Shaping a nanobody against DNA polymerase subunit beta

The starting design is a 112-residue nanobody for which the prediction finds no settled position on its target, DNA polymerase subunit beta from an Acidobacteriota bacterium. All structures and binding outcomes here are computed rather than measured.

Target sequence: MDALPPLIAGKLPEVRALCEKYHVKRLGVFGSVAKGTFDPERSDIDFVVEFDEDPTNTRYGWGGRLLAILSDLENVFGRKVDVVERRAIENPYFHQVLALTERPVYERTRAA

Starting nanobody: EVQLVESGGGLVQAGGSLRLSCVASGITISHNMLAWYRQPPGNERDWVATILYGRTDYADSVKGRFTVSRDNAKNTLYLQMNSLEPEDTATYYCWDKNNRIWGQGTLVTVSS

Predicted starting complex, target first:
Amino acid sequence: MDALPPLIAGKLPEVRALCEKYHVKRLGVFGSVAKGTFDPERSDIDFVVEFDEDPTNTRYGWGGRLLAILSDLENVFGRKVDVVERRAIENPYFHQVLALTERPVYERTRAA
Amino acid sequence: EVQLVESGGGLVQAGGSLRLSCVASGITISHNMLAWYRQPPGNERDWVATILYGRTDYADSVKGRFTVSRDNAKNTLYLQMNSLEPEDTATYYCWDKNNRIWGQGTLVTVSS
Repeated sequence: MDALPPLIAGKLPEVRALCEKYHVKRLGVFGSVAKGTFDPERSDIDFVVEFDEDPTNTRYGWGGRLLAILSDLENVFGRKVDVVERRAIENPYFHQVLALTERPVYERTRAA
Repeated sequence: EVQLVESGGGLVQAGGSLRLSCVASGITISHNMLAWYRQPPGNERDWVATILYGRTDYADSVKGRFTVSRDNAKNTLYLQMNSLEPEDTATYYCWDKNNRIWGQGTLVTVSS
């Protein structure tokens, strides 16, 4: 049972639209959501993002997209959000923890 | 208190160079995700560059011309702007993601 909290699940269409807008390859949640300590009244929402590597010339690089999607996610959820870029995580233990505890929110799939 | 203060703006001819500074006080920025934005006259604020640890990223319009850097001893973020063009005319702001604060901005005017 890896269901997302109702606050997050109720906004999935908006989150999906943002992921498409910013060419996100995958987006997950971690932190209080992954630990089962999420408090809908108090908790920040922690996201981990991986962007699509796209050779096109966009207005945003990965840093710009990260900052933009952070701002837009805060607007969607009406609360503080943190977004970390998956490739910026250098701690191998943290990578292992994410692989075991991260809950997917969005993953881009190619049409079959 | 806690603030970011930009400086180094001014009037420069096309092809010229300027170096902007953003001095932080009341906070330490050495491990924060920092960004430069700019607001051209009559337009929205646009992302320019980001630095996080040793990683930098740039908007396509400034790649190869602008360099973001940080001097932790001086608690200062820099933007070196070379080969300036009239379309670089804007008020430039620094932003600290971790503390969610903006500087007051510094005006750069590039004449043709």

Numbering runs sequentially along each chain, not by an antibody scheme. Each variant is built from, and compared with, the best design so far, called the reference.

Q: T50V/R100Y alters the binder's CDR2 and CDR3 loops, where the old residues have no reliable contacts to describe. How would you characterise the predicted outcome?

A: Improved binding, and this becomes the reference. The binder now docks, with V50 against target G63 and L67, and Y100 against target K80. Valine plausibly suits that nonpolar helix surface better than threonine, though neither change is tested alone.

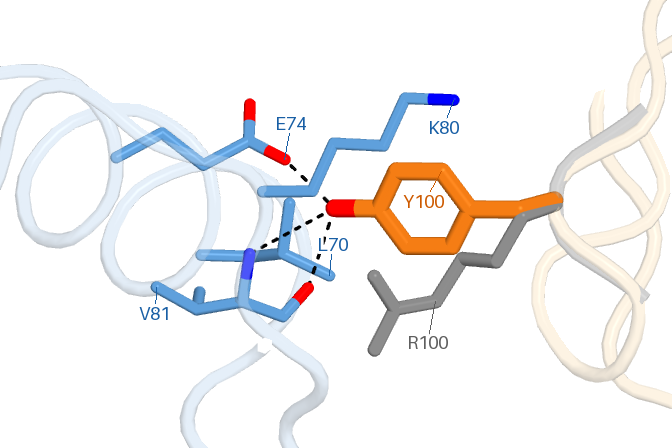
R100Y near target E74 and K80, with the old binder overlaid on the new pose, the old side chain gray, the new one orange and target residues blue. Each close-up shows one of several predicted models, with close polar atoms joined by dashes; the text goes by what most predictions agree on, which may be fewer bonds.

Q: In CDR2, L52 rests on target W62 and Y53 grazes target E90. Is L52F/Y53I predicted to strengthen or weaken binding?

A: To weaken it. The binder loses its defined placement, leaving no contacts to show which change is responsible.

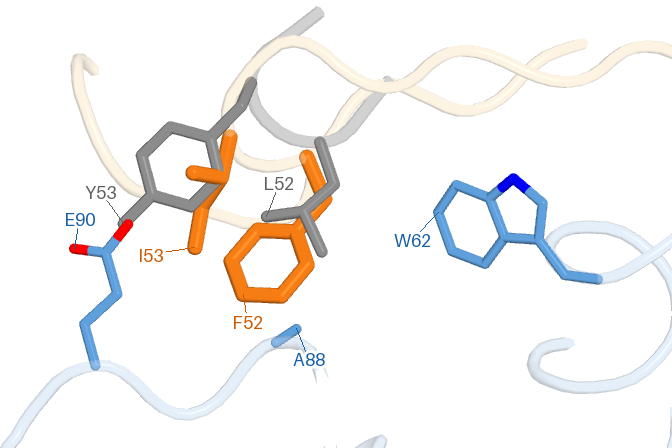
L52F/Y53I with target W62, A88 and E90.

Q: M33 in CDR1 touches target W62, L66 and L67. K97 in CDR3 meets target L70, pairs with D82 and hydrogen-bonds to the V83 backbone. True or false: M33T/K97W is predicted to bind less well than the reference.

A: True, far less well, with no reliable docking. Trading a salt-bridging lysine for a bulky ring is one likely cause.

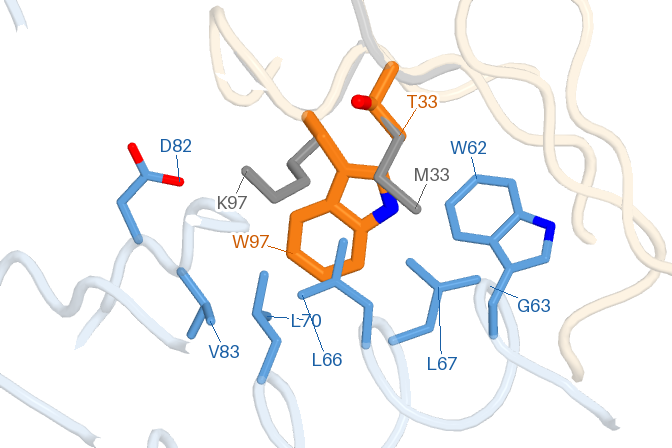
M33T/K97W overlaid on the earlier pose, with target L67, L70 and D82.

Q: Binder L52 touches target W62, binder G54 has no steady partner, and binder Y100 lies against target K80. Does L52Q/G54S/Y100R tighten or loosen the modelled complex?

A: It tightens it greatly, and all three changes carry forward. Q52 hydrogen-bonds to the target backbone at V83 and E85, S54 bonds to target E90, and the restored R100 forms salt bridges with target E74 and D82. Binder Y53 also settles against target A88 and I89. Together the changes seem to supply partners for exposed backbone and acidic groups.

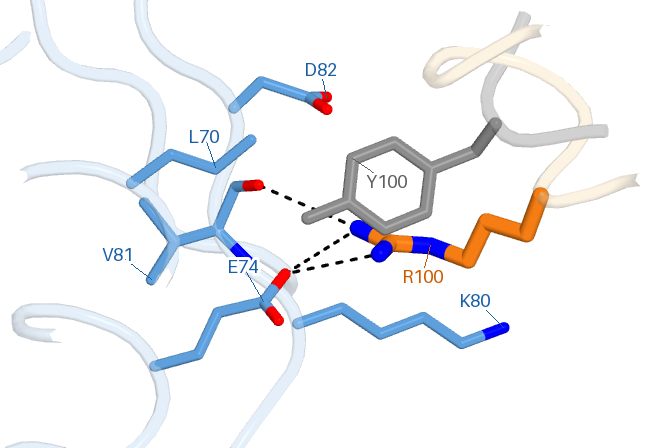
Y100R with target E74, K80 and D82.

Q: Besides that Y53 contact, the binder has R55 paired with target E53 and E85, and K97 with target E74 and D82. Which predicted bin takes Y53F/R55I/K97R: stronger, weaker or no change?

A: Weaker. R97 keeps the lysine's contacts and F53 finds target A88 and F94, but I55 cannot form salt bridges, which is probably the cost.

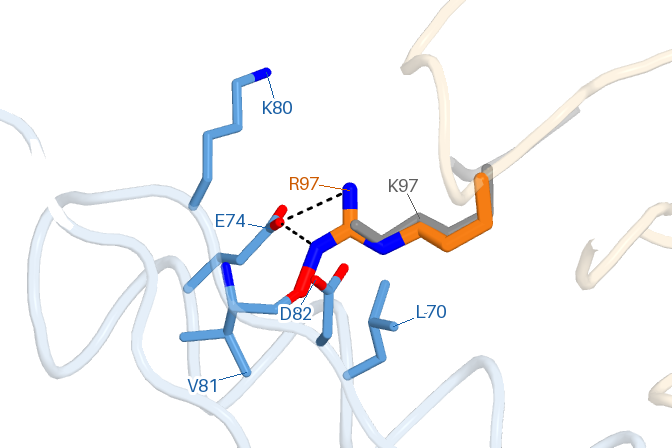
K97R with target L70, E74 and D82.

Q: Binder V50 sits on target W62, G63 and L67, binder D57 bonds to the backbone of the first two, and binder R100 bridges target E74 and D82. What outcome is predicted for V50L/D57N/R100K?

A: Severely impaired binding. L50 and N57 keep the same partners, while K100 loses target D82 and a backbone bond to V81. Lysine may be unable to span what arginine does, though the contacts hardly explain so large a drop.

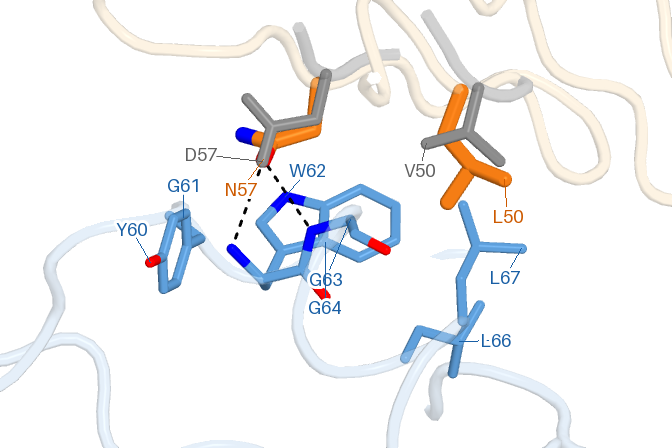
V50L/D57N with target W62, G63 and L67.

Q: S54G/D57E/R100K changes the same D57 and R100, along with S54, which bonds to target E90. Should predicted binding strengthen or weaken?

A: It weakens sharply. E57 reaches more of the target backbone, but G54 has no steady contact and K100 pairs with target D44 instead. Binder Q52 also loses its bond to target V83, suggesting a wider disturbance.

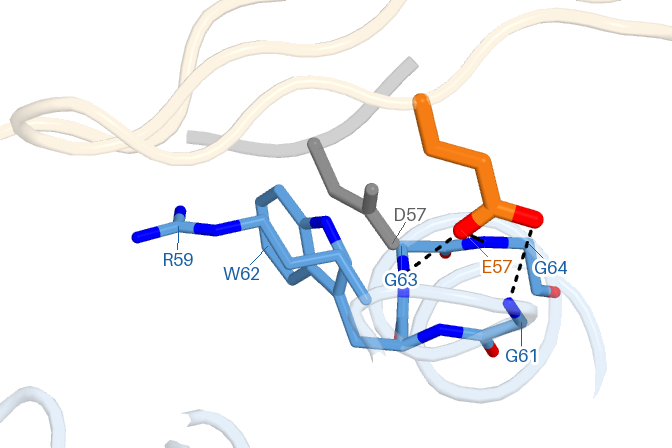
D57E with target G61, W62, G63 and G64.

Q: Binder Y53 lies against target A88 and I89. True or false: Y53L lowers predicted binding.

A: False; predicted binding improves, and this is the new reference. L53 keeps both partners, and neighbouring S54 gains hydrogen bonding to the target A88 backbone. The smaller side chain may let the loop seat more closely.

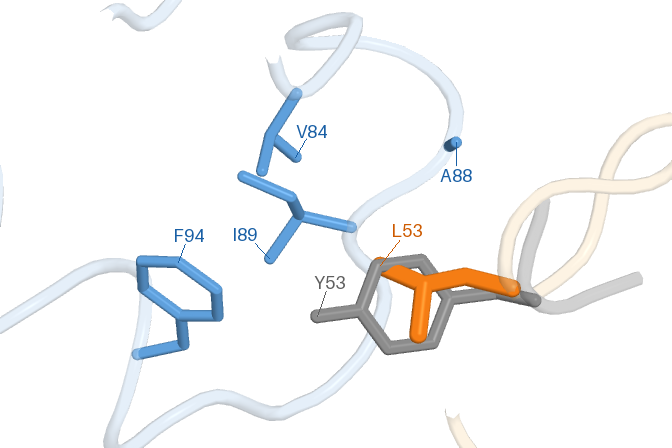
Y53L with target A88 and I89.

Q: Binder V50 contacts the target helix, R55 pairs with target E53 and E85, and the T56 backbone bonds to target W62. Does V50F/R55T/T56I tighten or loosen the modelled complex?

A: It loosens it greatly, and no dependable arrangement emerges. Crowding by phenylalanine and loss of the arginine's charge could both contribute.

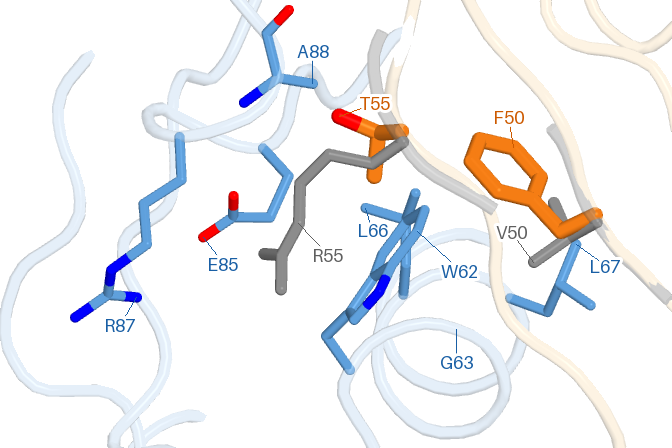
V50F/R55T overlaid on the earlier pose, with target W62, L67 and E85.

Q: Binder M33 touches target L66, L67 and L70, while N98 in CDR3 has no steady partner. Is M33G/N98M computed to be stronger, weaker or unchanged?

A: About unchanged, so the reference stays. Neither new residue holds a contact, but binder Y37 reaches target L67 and binder R100 regains the target V81 backbone. The methionine appears dispensable here, perhaps because others compensate.

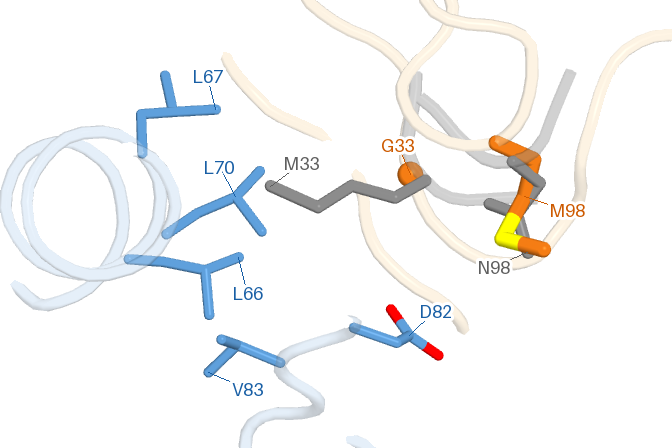
M33G/N98M with target L66, L67 and L70.

Q: R55L/T56S/D57S replaces the CDR2 stretch that holds target E53, E85, W62 and G63. How would you describe the predicted result?

A: Impaired binding. L55 keeps the packing without the salt bridges, S56 only brushes target W62, and S57 bonds to the target backbone at G63 alone. The thinner polar network probably explains it.

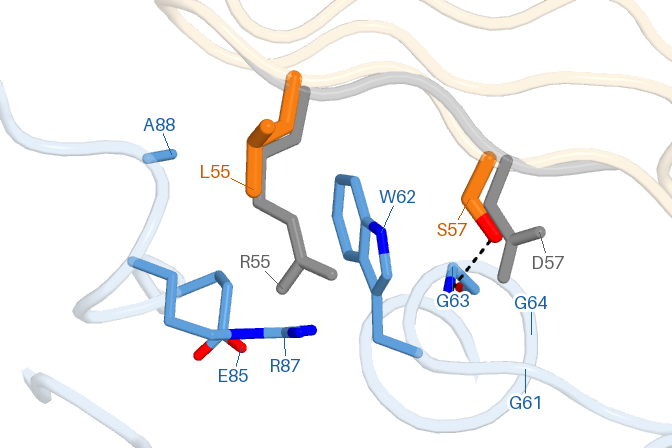
R55L/D57S with target W62, G63 and E85.

Q: Binder Q52 bonds to the target backbone at V83 and E85, while R55 and R100 pair with target glutamates. Is Q52Y/R55L/R100K expected to strengthen or weaken binding?

A: To weaken it greatly, with no trustworthy placement. Removing two polar anchors from CDR2 at once may be too much.

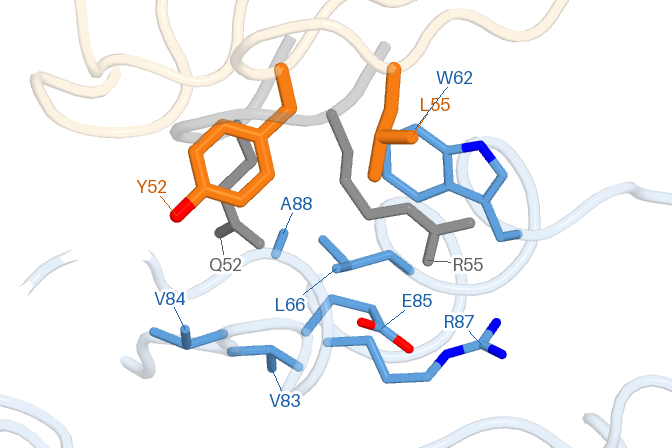
Q52Y/R55L with target W62, V83 and E85.

Q: Binder K97 touches target L70, bridges E74 and D82, and bonds to the V81 backbone. True or false: K97M binds less well in the prediction.

A: True. M97 keeps only target L70. Methionine is similar in length but uncharged, so this single change points to the value of lysine's charged tip.

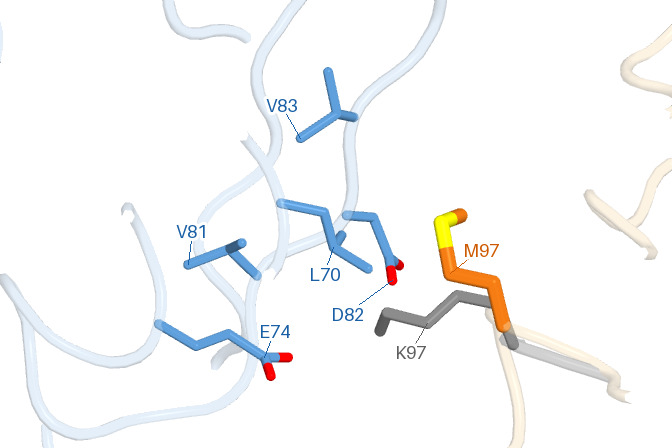
K97M with target L70, E74 and D82.

Q: Binder M33 lies on the target's helix leucines, and binder R55 pairs with target E53 and E85. Does M33Y/R55I tighten or loosen the computed complex?

A: It loosens it greatly, and the docking becomes uncertain. An earlier variant with R55I stays docked, so tyrosine's bulk may add to the damage.

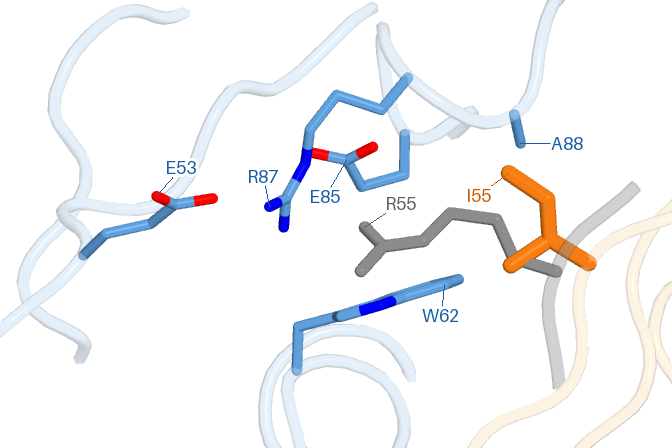
R55I with target E53, W62 and E85.

Q: M33E/V50M/R55I changes those two residues plus V50, which rests on target W62, G63 and L67. Is the prediction stronger, weaker or no change?

A: Far weaker, again without a settled position. A charge beside leucines, a longer residue at 50 and lost salt bridges are all possible causes.

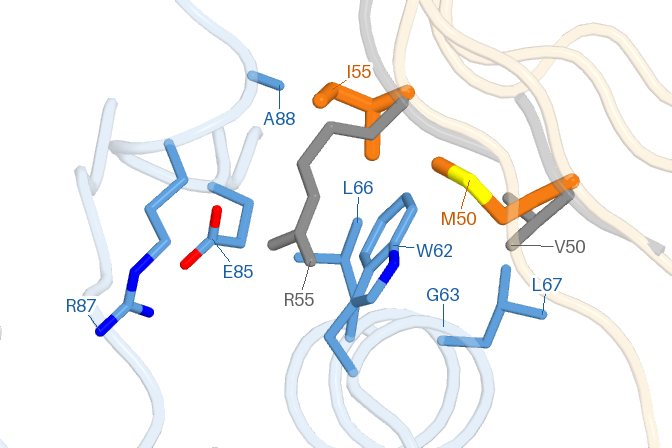
V50M/R55I overlaid on the earlier pose, with target W62, L67 and E85.

Q: Binder S54 hydrogen-bonds to target A88, T56 to target W62, and D57 to target W62 and G63. What is the predicted outcome of S54G/T56I/D57R?

A: Greatly impaired binding. G54 and I56 make no steady contact, and R57 gives up the backbone bonds for a salt bridge with target E85, apparently a poor exchange.

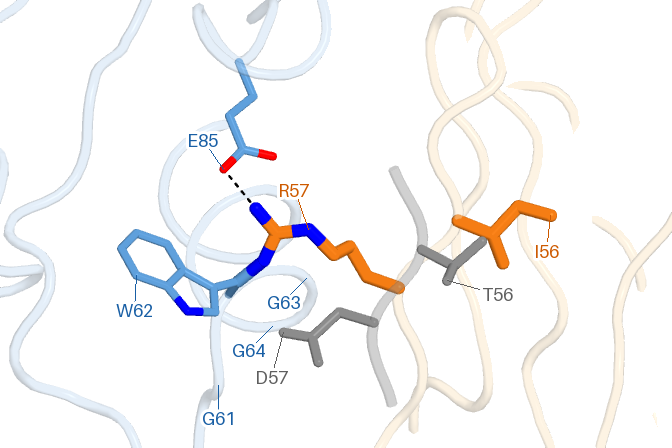
T56I/D57R with target W62, G63 and E85.

Q: Binder Q52 holds the target backbone at V83 and E85, and binder T56 bonds to target W62. Will Q52V/T56D strengthen or weaken predicted binding?

A: It weakens it greatly. V52 touches target W62 and A88, but its side chain cannot hydrogen-bond, and D56 scarcely reaches W62. Nonpolar contact seems not to replace the lost bonds.

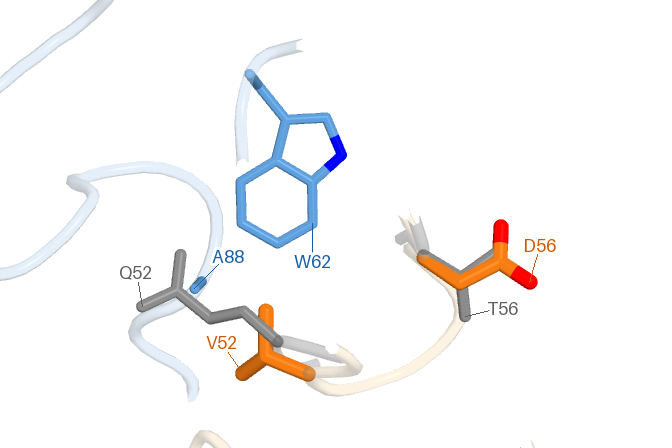
Q52V/T56D with target W62 and A88, the old binder overlaid on the new pose.

Q: Binder S54 bonds to target A88 and touches E90, while binder T56 engages target W62. True or false: S54D/T56K falls short of the reference in predicted binding.

A: True, by a wide margin. Both positions lose their hydrogen bonds, with D54 just skimming target E90 and K56 target W62. Repulsion between the two acids may contribute.

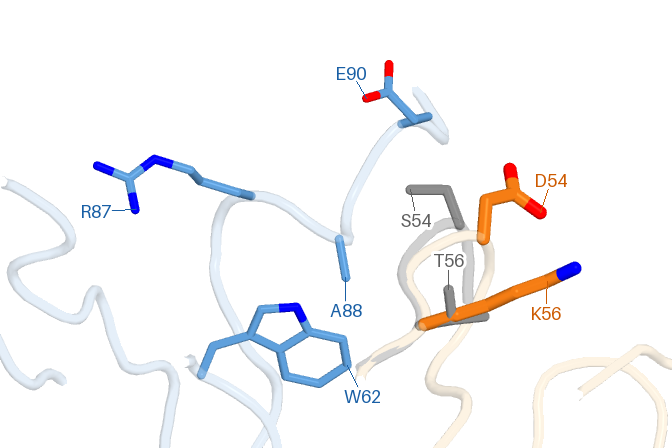
S54D/T56K with target W62, A88 and E90.

Q: Binder D57 hydrogen-bonds to the target backbone at W62 and G63. Does D57M alone tighten or loosen the modelled complex?

A: It loosens it greatly. M57 touches target G63 and L66 without those bonds, binder V50 loses some packing, and binder R55 loses target E53. Aspartate probably caps the start of the target helix, where backbone NH groups lack partners.

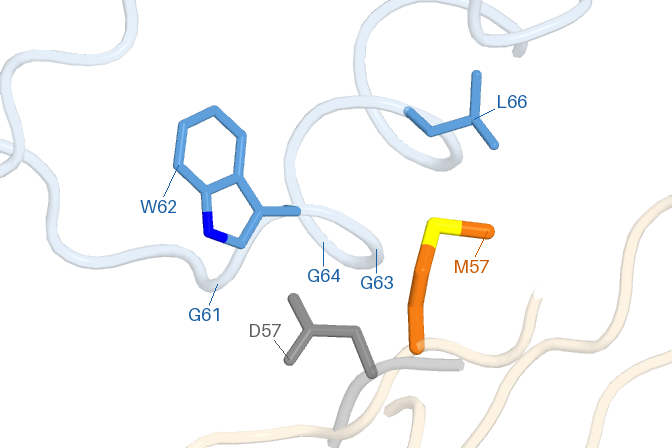
D57M with target W62, G63 and L66.

The best design overall is the start plus T50V/L52Q/Y53L/G54S, with position 100 back at its original arginine. It has a confidently modelled interface and is predicted to bind far better than the start.

Final nanobody: EVQLVESGGGLVQAGGSLRLSCVASGITISHNMLAWYRQPPGNERDWVAVIQLSRTDYADSVKGRFTVSRDNAKNTLYLQMNSLEPEDTATYYCWDKNNRIWGQGTLVTVSS

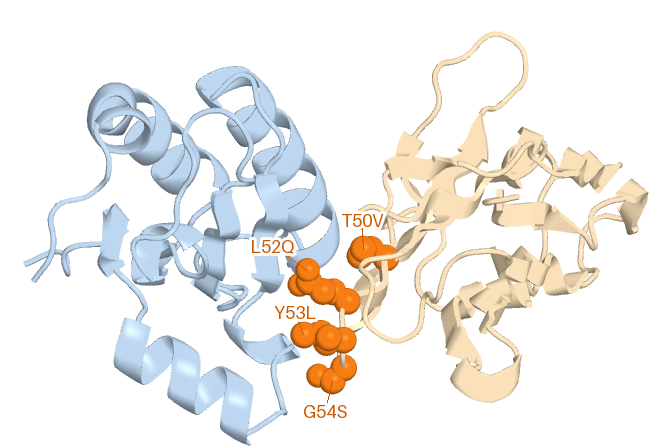
The final complex, with the target pale blue, the binder pale orange and side chains that differ from the start as orange spheres.

The predictions favor a binder whose CDR2 carries most of the interface. That means a compact valine at 50 against the target helix, glutamine at 52 for the target backbone at V83 and E85, and leucine at 53 with serine at 54 around target A88. Arginine at 55 serves target E53 and E85, while threonine at 56 and aspartate at 57 hold the start of the helix. In CDR3, they favor lysine at 97 and arginine at 100, facing the acidic patch of target E74 and D82. Binder M33, W47 and W95 cover target L67, though M33 appears expendable.

Single changes support the choices at 53, 57 and 97, and the rest are inferred from combinations. The predictions argue against trading polar anchors for hydrophobic side chains and, less certainly, against larger residues at 33 or 50, lysine at 100, or even close substitutes for aspartate at 57.